# Fitting an antibody to the helices and loops of an alpha/beta hydrolase

This site posed a problem of mixed chemistry. Its helices offered leucines that favor burial, while nearby arginines, glutamates and exposed loop backbone called for polar partners. The target was an alpha/beta hydrolase from Verrucomicrobiota, possibly a single domain, and the binder was an antibody Fv. All structures and binding effects described here were computed, not measured.

Target sequence: MRDTWAWISGWAIPPERFKAAAEQALPAYRHTVFAPSPRAVEDALQCGASRIGGYSLGSLLLLAALPRIPDGLDITCLAPFTAFCEESQQGGTTPLATLQLLQTRLEKQPAKAIKLFYRLAGLNDEPCEALPYAAEDLTWGLQQLASVQVDSADLERTKGLVGLTDPLVRGTVLQSHWAHCAVIENCTHRYDSLLSALQKQTA

Starting antibody: VH: QVQLVQSGAEVKKPGSSVKVSCKVSGGTFGLYAYNWVRQAPGQGLEWMGRIIALFEITNYAQKFQGRVTITADESTSTAYMELSSLRSEDTAVYYCARSDGQGRFDIWGQGTMVTVSS VL: DIQMTQSPSSLSASVGDRVTITCQASQDIKKYLNWYQHKPGKAPNLLISDVSNLQTGVPSRFSGSGSGTHFTFTISSLQPEDIATYYCQHFMLSQPDTFGQGTKLEIK

This is the structural model for those sequences.
Amino acid sequence: MRDTWAWISGWAIPPERFKAAAEQALPAYRHTVFAPSPRAVEDALQCGASRIGGYSLGSLLLLAALPRIPDGLDITCLAPFTAFCEESQQGGTTPLATLQLLQTRLEKQPAKAIKLFYRLAGLNDEPCEALPYAAEDLTWGLQQLASVQVDSADLERTKGLVGLTDPLVRGTVLQSHWAHCAVIENCTHRYDSLLSALQKQTA
Amino acid sequence: QVQLVQSGAEVKKPGSSVKVSCKVSGGTFGLYAYNWVRQAPGQGLEWMGRIIALFEITNYAQKFQGRVTITADESTSTAYMELSSLRSEDTAVYYCARSDGQGRFDIWGQGTMVTVSS
Amino acid sequence: DIQMTQSPSSLSASVGDRVTITCQASQDIKKYLNWYQHKPGKAPNLLISDVSNLQTGVPSRFSGSGSGTHFTFTISSLQPEDIATYYCQHFMLSQPDTFGQGTKLEIK
Repeated sequence: MRDTWAWISGWAIPPERFKAAAEQALPAYRHTVFAPSPRAVEDALQCGASRIGGYSLGSLLLLAALPRIPDGLDITCLAPFTAFCEESQQGGTTPLATLQLLQTRLEKQPAKAIKLFYRLAGLNDEPCEALPYAAEDLTWGLQQLASVQVDSADLERTKGLVGLTDPLVRGTVLQSHWAHCAVIENCTHRYDSLLSALQKQTA
Repeated sequence: QVQLVQSGAEVKKPGSSVKVSCKVSGGTFGLYAYNWVRQAPGQGLEWMGRIIALFEITNYAQKFQGRVTITADESTSTAYMELSSLRSEDTAVYYCARSDGQGRFDIWGQGTMVTVSS
Repeated sequence: DIQMTQSPSSLSASVGDRVTITCQASQDIKKYLNWYQHKPGKAPNLLISDVSNLQTGVPSRFSGSGSGTHFTFTISSLQPEDIATYYCQHFMLSQPDTFGQGTKLEIK
């Protein structure tokens, strides 16, 4: 009988792709993965998993929802940020103007917008699909990256893993207000390497 | 192996303009910001401005606002800095420097001497 | 634009000495501060990012600390090759950048 992990994937990362990576890195667990959406946190809480995690945007959604998450759950955030945009001075590296241009591109040329975000995130080699999940959730997800900001309350009940060389997050700045966020020297924003780092911590 | 190669030294008269180029070789152009930093004789480093190449978003130091224009050409992997209304105090070595999202100026060009004299 | 003020402007020290350079920001910049070494005839070299992150290949005698408006750069045991001018730098992509005026370090 294996423990179950529920995950919320990152912006434009197909749930099936994240699931495959999680199964490879953490074979001792069963994995259920949800695309980022207005319902993703609730769906993750209702699926019966004993552990909950997020990747990138999925981490942000979990952190924003902390008051609604039961105290008994292990909460793990990969490539997290407490605010995506640099102007919030919480460690994000992306200027709001850059994100607004990405939002405009998504409306007109979705596959190009996703490819552009993958390049910014250091995921250049990931397959790019025009519709990795529902189009309205792609649009909604960028709105969350533009506006959601998590204060430091309740972060101590969570675990974060952020790559030292993540192009989207200055990990040292993030760690200055989130002590339980570990900066991983040989990791970037890539979920496959972060999942491997997580496996080493549970072995 | 990634290099920033700048255009050669220039001698200019007051009131004219100079345009310095910065060509990226051996690496990708569009993932980075390109910064321009100068050093006048006997002075410290002075940041002038940058372009986020992929989006062509610019920021300029207030001192140079209105005189400096920074551009990028992805097809030639080249960033440019143009400084107008030159004065003798603009005599300096002008550097281009690449930065990532972490704010690290990790690779610098060799510098371009610009001399402004009558 | 944020102003960065370094102290001292110049410094003379002996090999083996502990050297300390300070940098003060005109407003709270949290940990958005880097340190550079600049030798004549060469491009500036990044030593420390985000206050305390030592760059690959930089000797452990270099260190940094601070937060907010007051920052410190230290060489624990000065070596002859450390003769240079040192700069602090405030960096955010969405804002204008600023260097301190520099600290010229010489060996006695």

Antibody residues are marked HC (heavy chain) or LC (light chain) and numbered sequentially along each chain. Unmarked residues belong to the target.

## Candidate 1

Changing HC Phe55 to Tyr, HC Gln102 to Val and LC Ser94 to Phe was predicted to destabilize the complex greatly, so the starting design remained the running best. HC Phe55 had rested among Thr98, Leu101, Leu116 and Leu120, HC Gln102 had hydrogen-bonded to the backbone of Asp166 and Val169, and LC Ser94 to Glu86. No reliable pose emerged, but adding a hydroxyl among leucines while removing polar side chains elsewhere was plausibly costly.

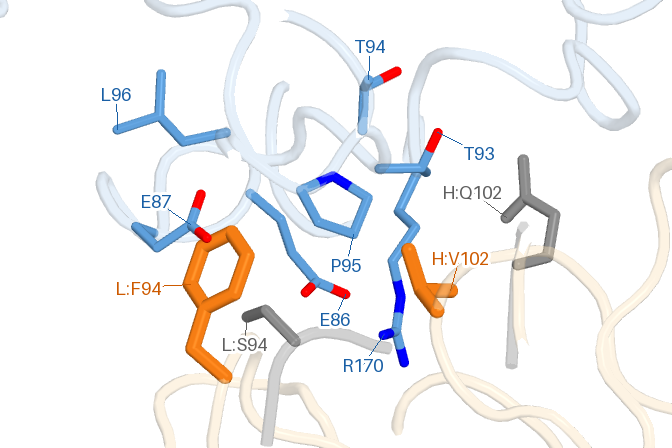
HC Gln102 to Val and LC Ser94 to Phe are overlaid on the earlier pose near Arg170, Glu86 and Pro95, with old side chains gray, new ones orange and target residues blue. In every panel, a dashed line is a polar contact in that particular model; some don't hold up in repeat predictions, and the text doesn't count them.

## Candidate 2

With HC Ile57 to Gln, HC Gln102 to Asn and LC Met92 to Val, the design came out far behind in the prediction. HC Gln57 traded packing against Ala97, Thr98 and Leu101 for a hydrogen bond to Thr98. The shorter HC Asn102 still bonded to Asp166 but no longer to Val169, and LC Val92 lost Gln89. Reduced reach and nonpolar contact may both have contributed.

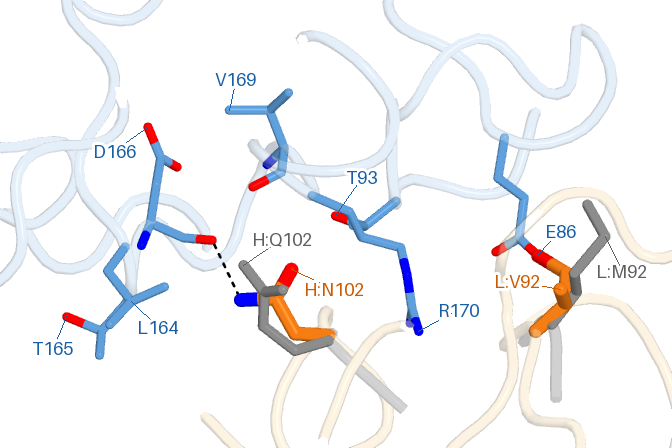
HC Gln102 to Asn and LC Met92 to Val are shown with Asp166, Val169, Arg170 and Glu86.

## Candidate 3

Substituting HC Gly101 to Lys, LC Asn34 to Gln and LC Gln95 to Glu left predicted binding essentially unchanged, and none was kept. All three positions had only grazed the target. HC Lys101 gained packing on Pro167, LC Gln34 stayed marginal to Arg170, and LC Glu95 found no lasting partner.

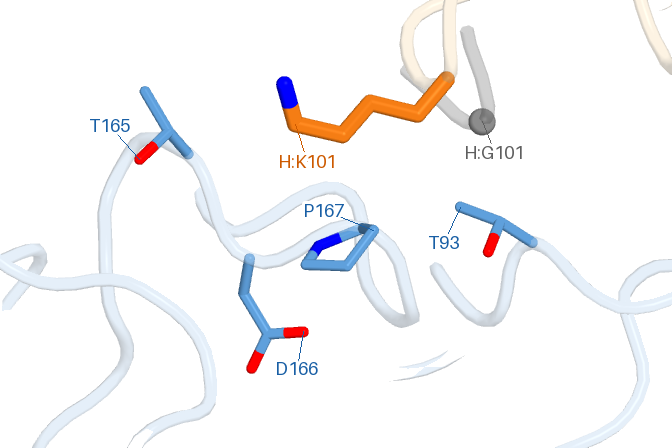
HC Gly101 to Lys is shown beside Thr93, Asp166 and Pro167.

## Candidate 4

The combination of HC Gly101 to Thr, LC Tyr32 to Phe and LC Ser94 to Arg was expected to be a much weaker binder. It could not be placed with confidence. LC Tyr32 had lain against Gln89, Arg170 and Val173 while bonding to the Gly91 backbone, presumably through the hydroxyl that phenylalanine lacks. Arginine might have complemented Glu86, but was perhaps too bulky for the place of LC Ser94.

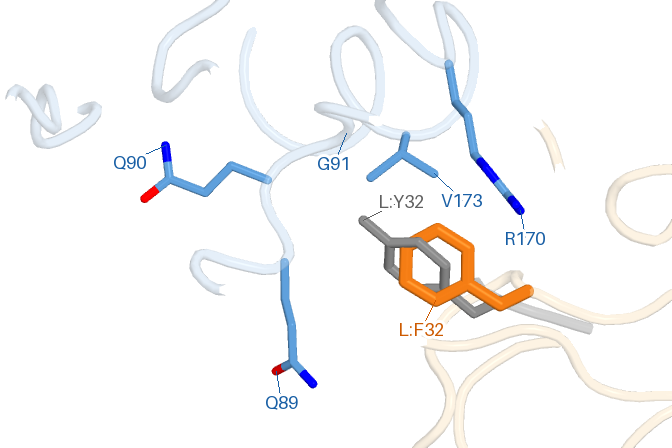
LC Tyr32 to Phe is shown among Gln89, Gly91, Arg170 and Val173.

## Candidate 5

HC Ile57 to Leu, together with LC Leu93 to Gly, fell far behind in the prediction. HC Leu57 kept Ala97 but lost Thr98 and Leu101, suggesting that branching mattered as well as hydrophobicity. LC Gly93 preserved the backbone bond to Glu86 but had no side chain to cover Pro95.

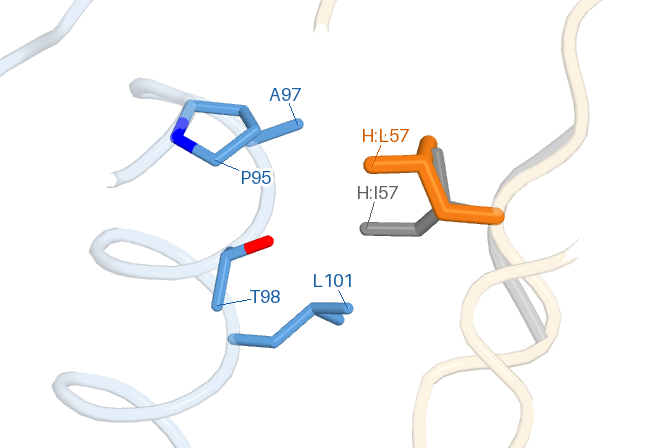
HC Ile57 to Leu is shown against Ala97, Thr98 and Leu101.

## Candidate 6

Changing HC Leu31 to Phe, HC Leu54 to Tyr and LC Tyr32 to His gave a much weaker predicted binder. HC Phe31 moved from Arg119 to Leu120, and HC Tyr54 from Leu116 to Arg119. LC His32 bonded to Arg170 but gave up Gln89, Gly91 and Val173. The whole pose shifted, and backbone bonds from HC Gln102 to Val169 and LC Lys30 to Gln89 disappeared, suggesting that the new rings fitted the original arrangement poorly.

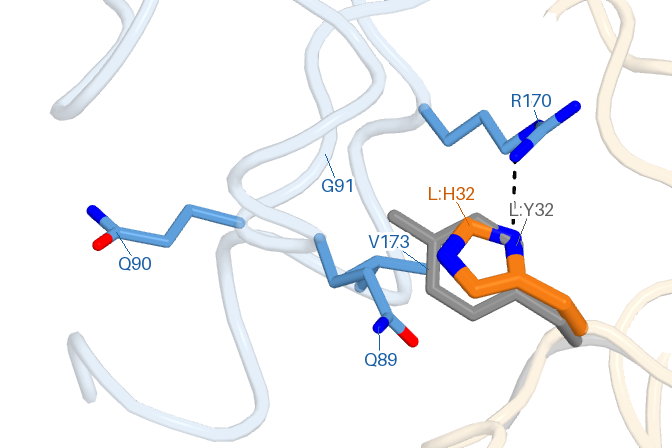
LC Tyr32 to His is shown with Gln89, Gly91, Arg170 and Val173.

## Candidate 7

HC Leu31 to Asp, LC Lys30 to Arg and LC Leu93 to Asn were together predicted to stabilize the complex, making this the running best. Where leucine had merely leaned on Arg119, HC Asp31 formed a salt bridge and also hydrogen-bonded to Asn124. LC Asn93 retained Glu86 and Pro95 while adding a bond to the Thr93 backbone, and LC Arg30 preserved the Gln89 contacts. The added polar pairing probably outweighed small packing losses elsewhere, though no substitution was tested alone.

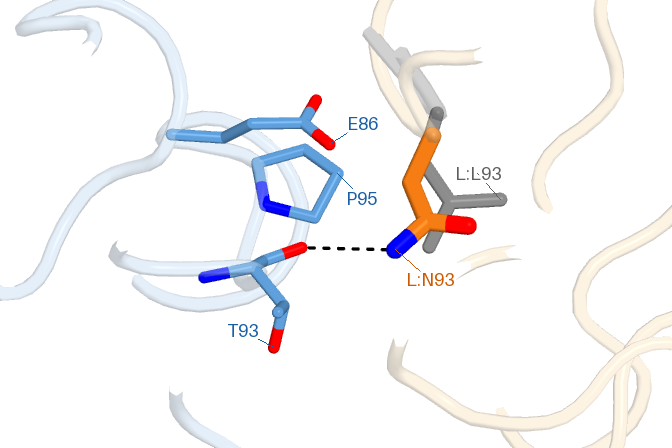
LC Leu93 to Asn is shown beside Glu86, Thr93 and Pro95.

## Candidate 8

Taking LC Arg30 to Gly, LC Tyr32 to Phe and LC Ser94 to Thr was predicted to destabilize the complex severely. LC Gly30 let go of Gln89, and LC Phe32 kept only Arg170. Since LC Thr94 maintained the bonds to Glu86, the likelier cause was the lost hold on the loop from Gln89 to Gly91.

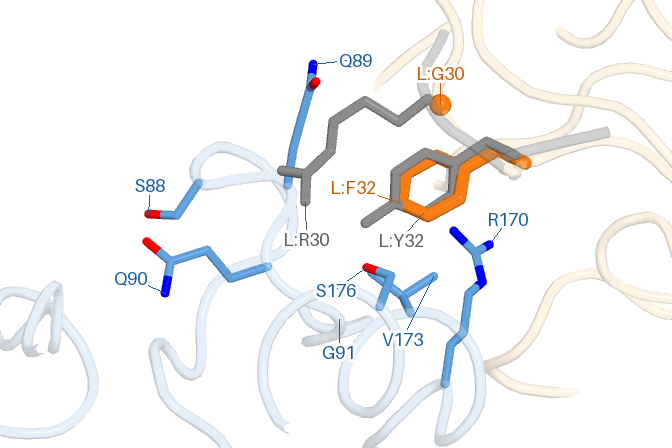
LC Tyr32 to Phe and LC Arg30 to Gly are shown near Gln89, Gly91, Arg170 and Val173.

## Candidate 9

LC Lys31 to Leu, LC Met92 to Ser and LC Gln95 to Lys came out about level in the prediction and were not carried forward. LC Leu31 packed against Val173 instead of Ser176, which picked up a hydrogen bond from LC Arg30. LC Ser92 exchanged packing on Glu86 for a hydrogen bond, and LC Lys95 stayed out of steady contact. These changes may have been small or offsetting.

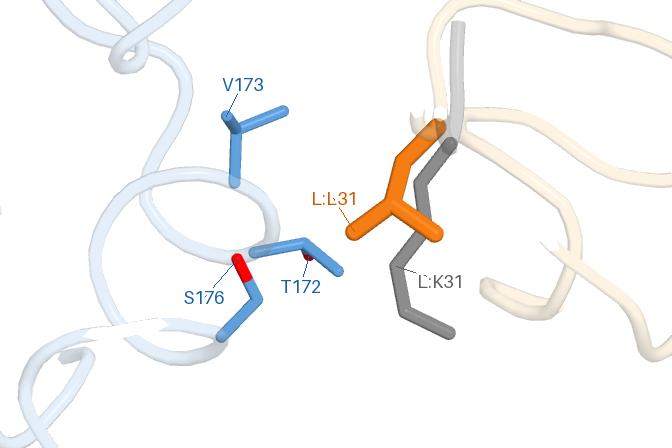
LC Lys31 to Leu is shown with Thr172, Val173 and Ser176.

## Candidate 10

A much weaker binder was expected from HC Asp31 to Tyr paired with LC Ser94 to Val. The modelled pose was too uncertain to interpret. Chemically, tyrosine could not reproduce the salt bridge to Arg119, and valine had no hydroxyl to offer Glu86.

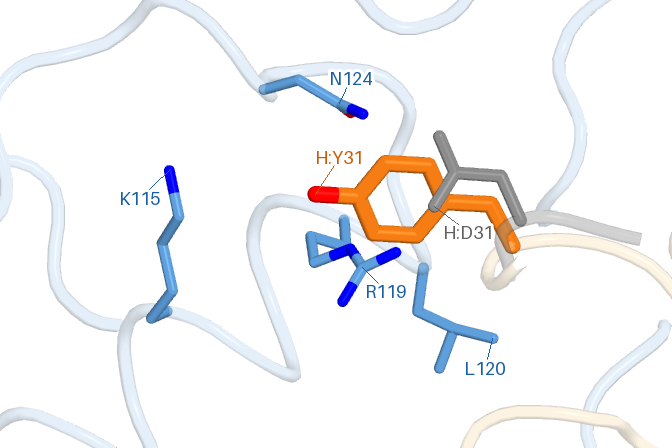
HC Asp31 to Tyr is overlaid on the earlier pose near Arg119 and Asn124.

## Candidate 11

HC Ile57 to Trp, LC Asn53 to Arg and LC Met92 to Phe put the design far behind in the prediction. The original residues had touched Thr98 and Leu101, Thr172, and Glu86, respectively. Each replacement was larger, so crowding was possible, but no dependable pose was available to confirm it.

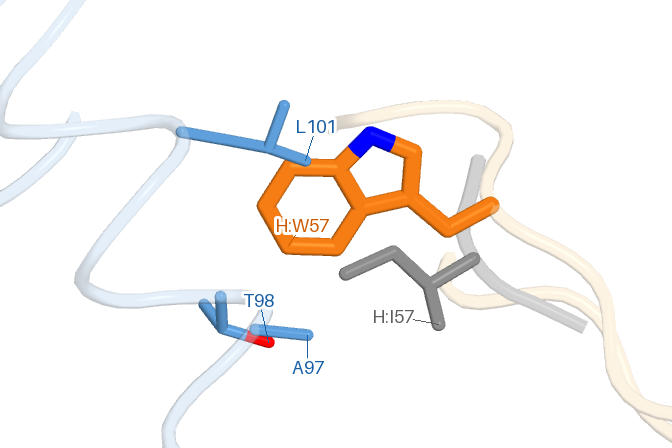
HC Ile57 to Trp is overlaid on the earlier pose beside Ala97, Thr98 and Leu101.

## Candidate 12

Replacing HC Arg104 with Leu and LC Phe91 with Tyr was predicted to destabilize the complex substantially. HC Arg104 had only brushed Leu164 and Thr165, and LC Phe91 had bonded to Arg170 through its backbone. Those contacts did not explain so large a loss, and the new pose remained unresolved.

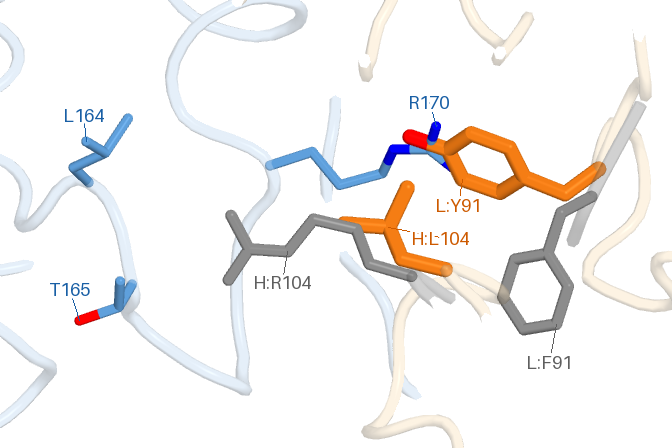
LC Phe91 to Tyr and HC Arg104 to Leu are overlaid on the earlier pose near Leu164, Thr165 and Arg170.

## Candidate 13

With LC Lys31 to Leu and LC Phe91 to Asn, the design was expected to be a stronger binder and became the running best. LC Asn91 kept the backbone bond to Arg170 and added one from its side chain. LC Leu31 again met Val173 and LC Arg30 reached Ser176, although LC Asn53 lost its bond to Thr172. Because LC Leu31 had also appeared in the neutral candidate 9, the asparagine was a plausible but unproven source of the gain.

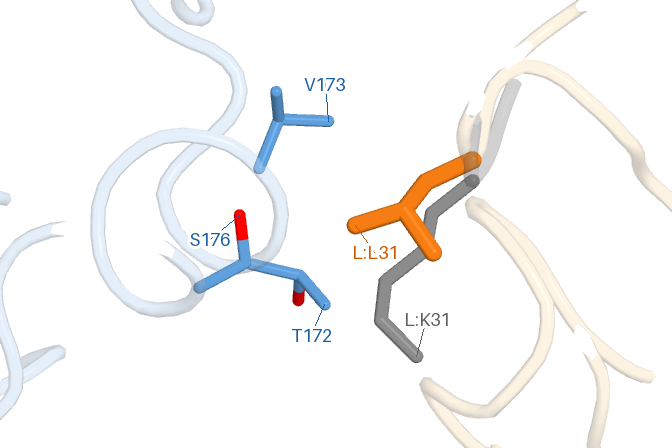
LC Lys31 to Leu is shown alongside Thr172, Val173 and Ser176.

## Candidate 14

HC Leu54 to Met, LC Asp50 to Glu and LC Asn91 to Gln made no appreciable difference to the prediction and were not kept. HC Met54 still covered Leu116 and Arg119, and LC Glu50 maintained the salt bridge to Arg170. LC Gln91 lost the backbone bond to that arginine but retained a side-chain bond. Conserved chemistry apparently accommodated these changes in length.

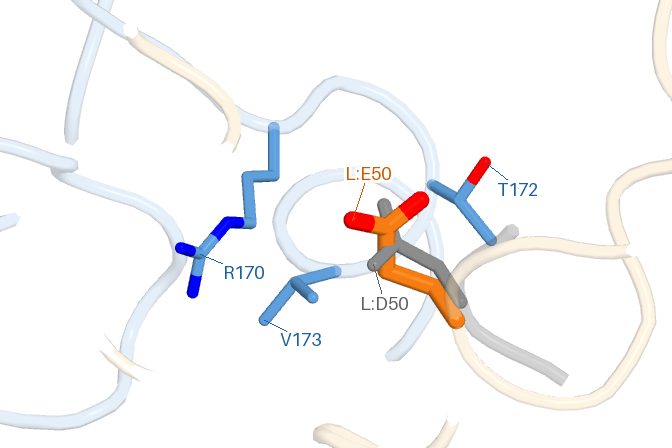
LC Asp50 to Glu is shown with Arg170, Thr172 and Val173.

## What this target wants from a binder

Candidate 13 was the overall best, far ahead of the start in the prediction and with a confidently modelled interface. It carried HC Asp31 and LC Arg30, Leu31, Asn91 and Asn93.

Final antibody: VH: QVQLVQSGAEVKKPGSSVKVSCKVSGGTFGDYAYNWVRQAPGQGLEWMGRIIALFEITNYAQKFQGRVTITADESTSTAYMELSSLRSEDTAVYYCARSDGQGRFDIWGQGTMVTVSS VL: DIQMTQSPSSLSASVGDRVTITCQASQDIRLYLNWYQHKPGKAPNLLISDVSNLQTGVPSRFSGSGSGTHFTFTISSLQPEDIATYYCQHNMNSQPDTFGQGTKLEIK

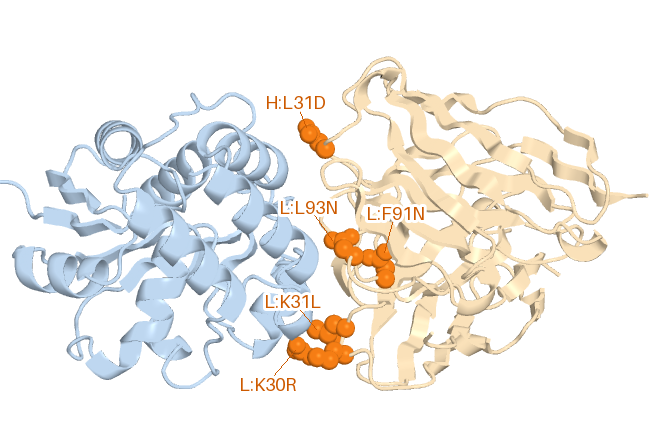
The final complex is shown with the target pale blue, the binder pale orange and side chains differing from the start as orange spheres.

The predictions favored acidic and polar partners for the target's arginines: HC Asp31 and framework HC Glu74 for Arg119, and an acid at LC 50 with an amide at LC 91 for Arg170. They also favored hydrogen bonds to loop backbone, from HC Gln102 to Leu164, Asp166 and Val169, LC Tyr32 to Gly91, LC Arg30 to Gln89 and LC Asn93 to Thr93. Glu86 was held by LC Ser94 and the neighboring backbone.

On the helices, the favored designs used nonpolar side chains: leucine or methionine at HC 54, HC Phe55 and HC Ile57 across the patch from Ala97 to Leu120, and LC Leu31 against Val173.

The predictions argued against aromatics at HC 31, shortening HC Gln102, and replacing HC Ile57, LC Tyr32 or LC Ser94. Since substitutions always came in groups, each of these preferences remained an inference.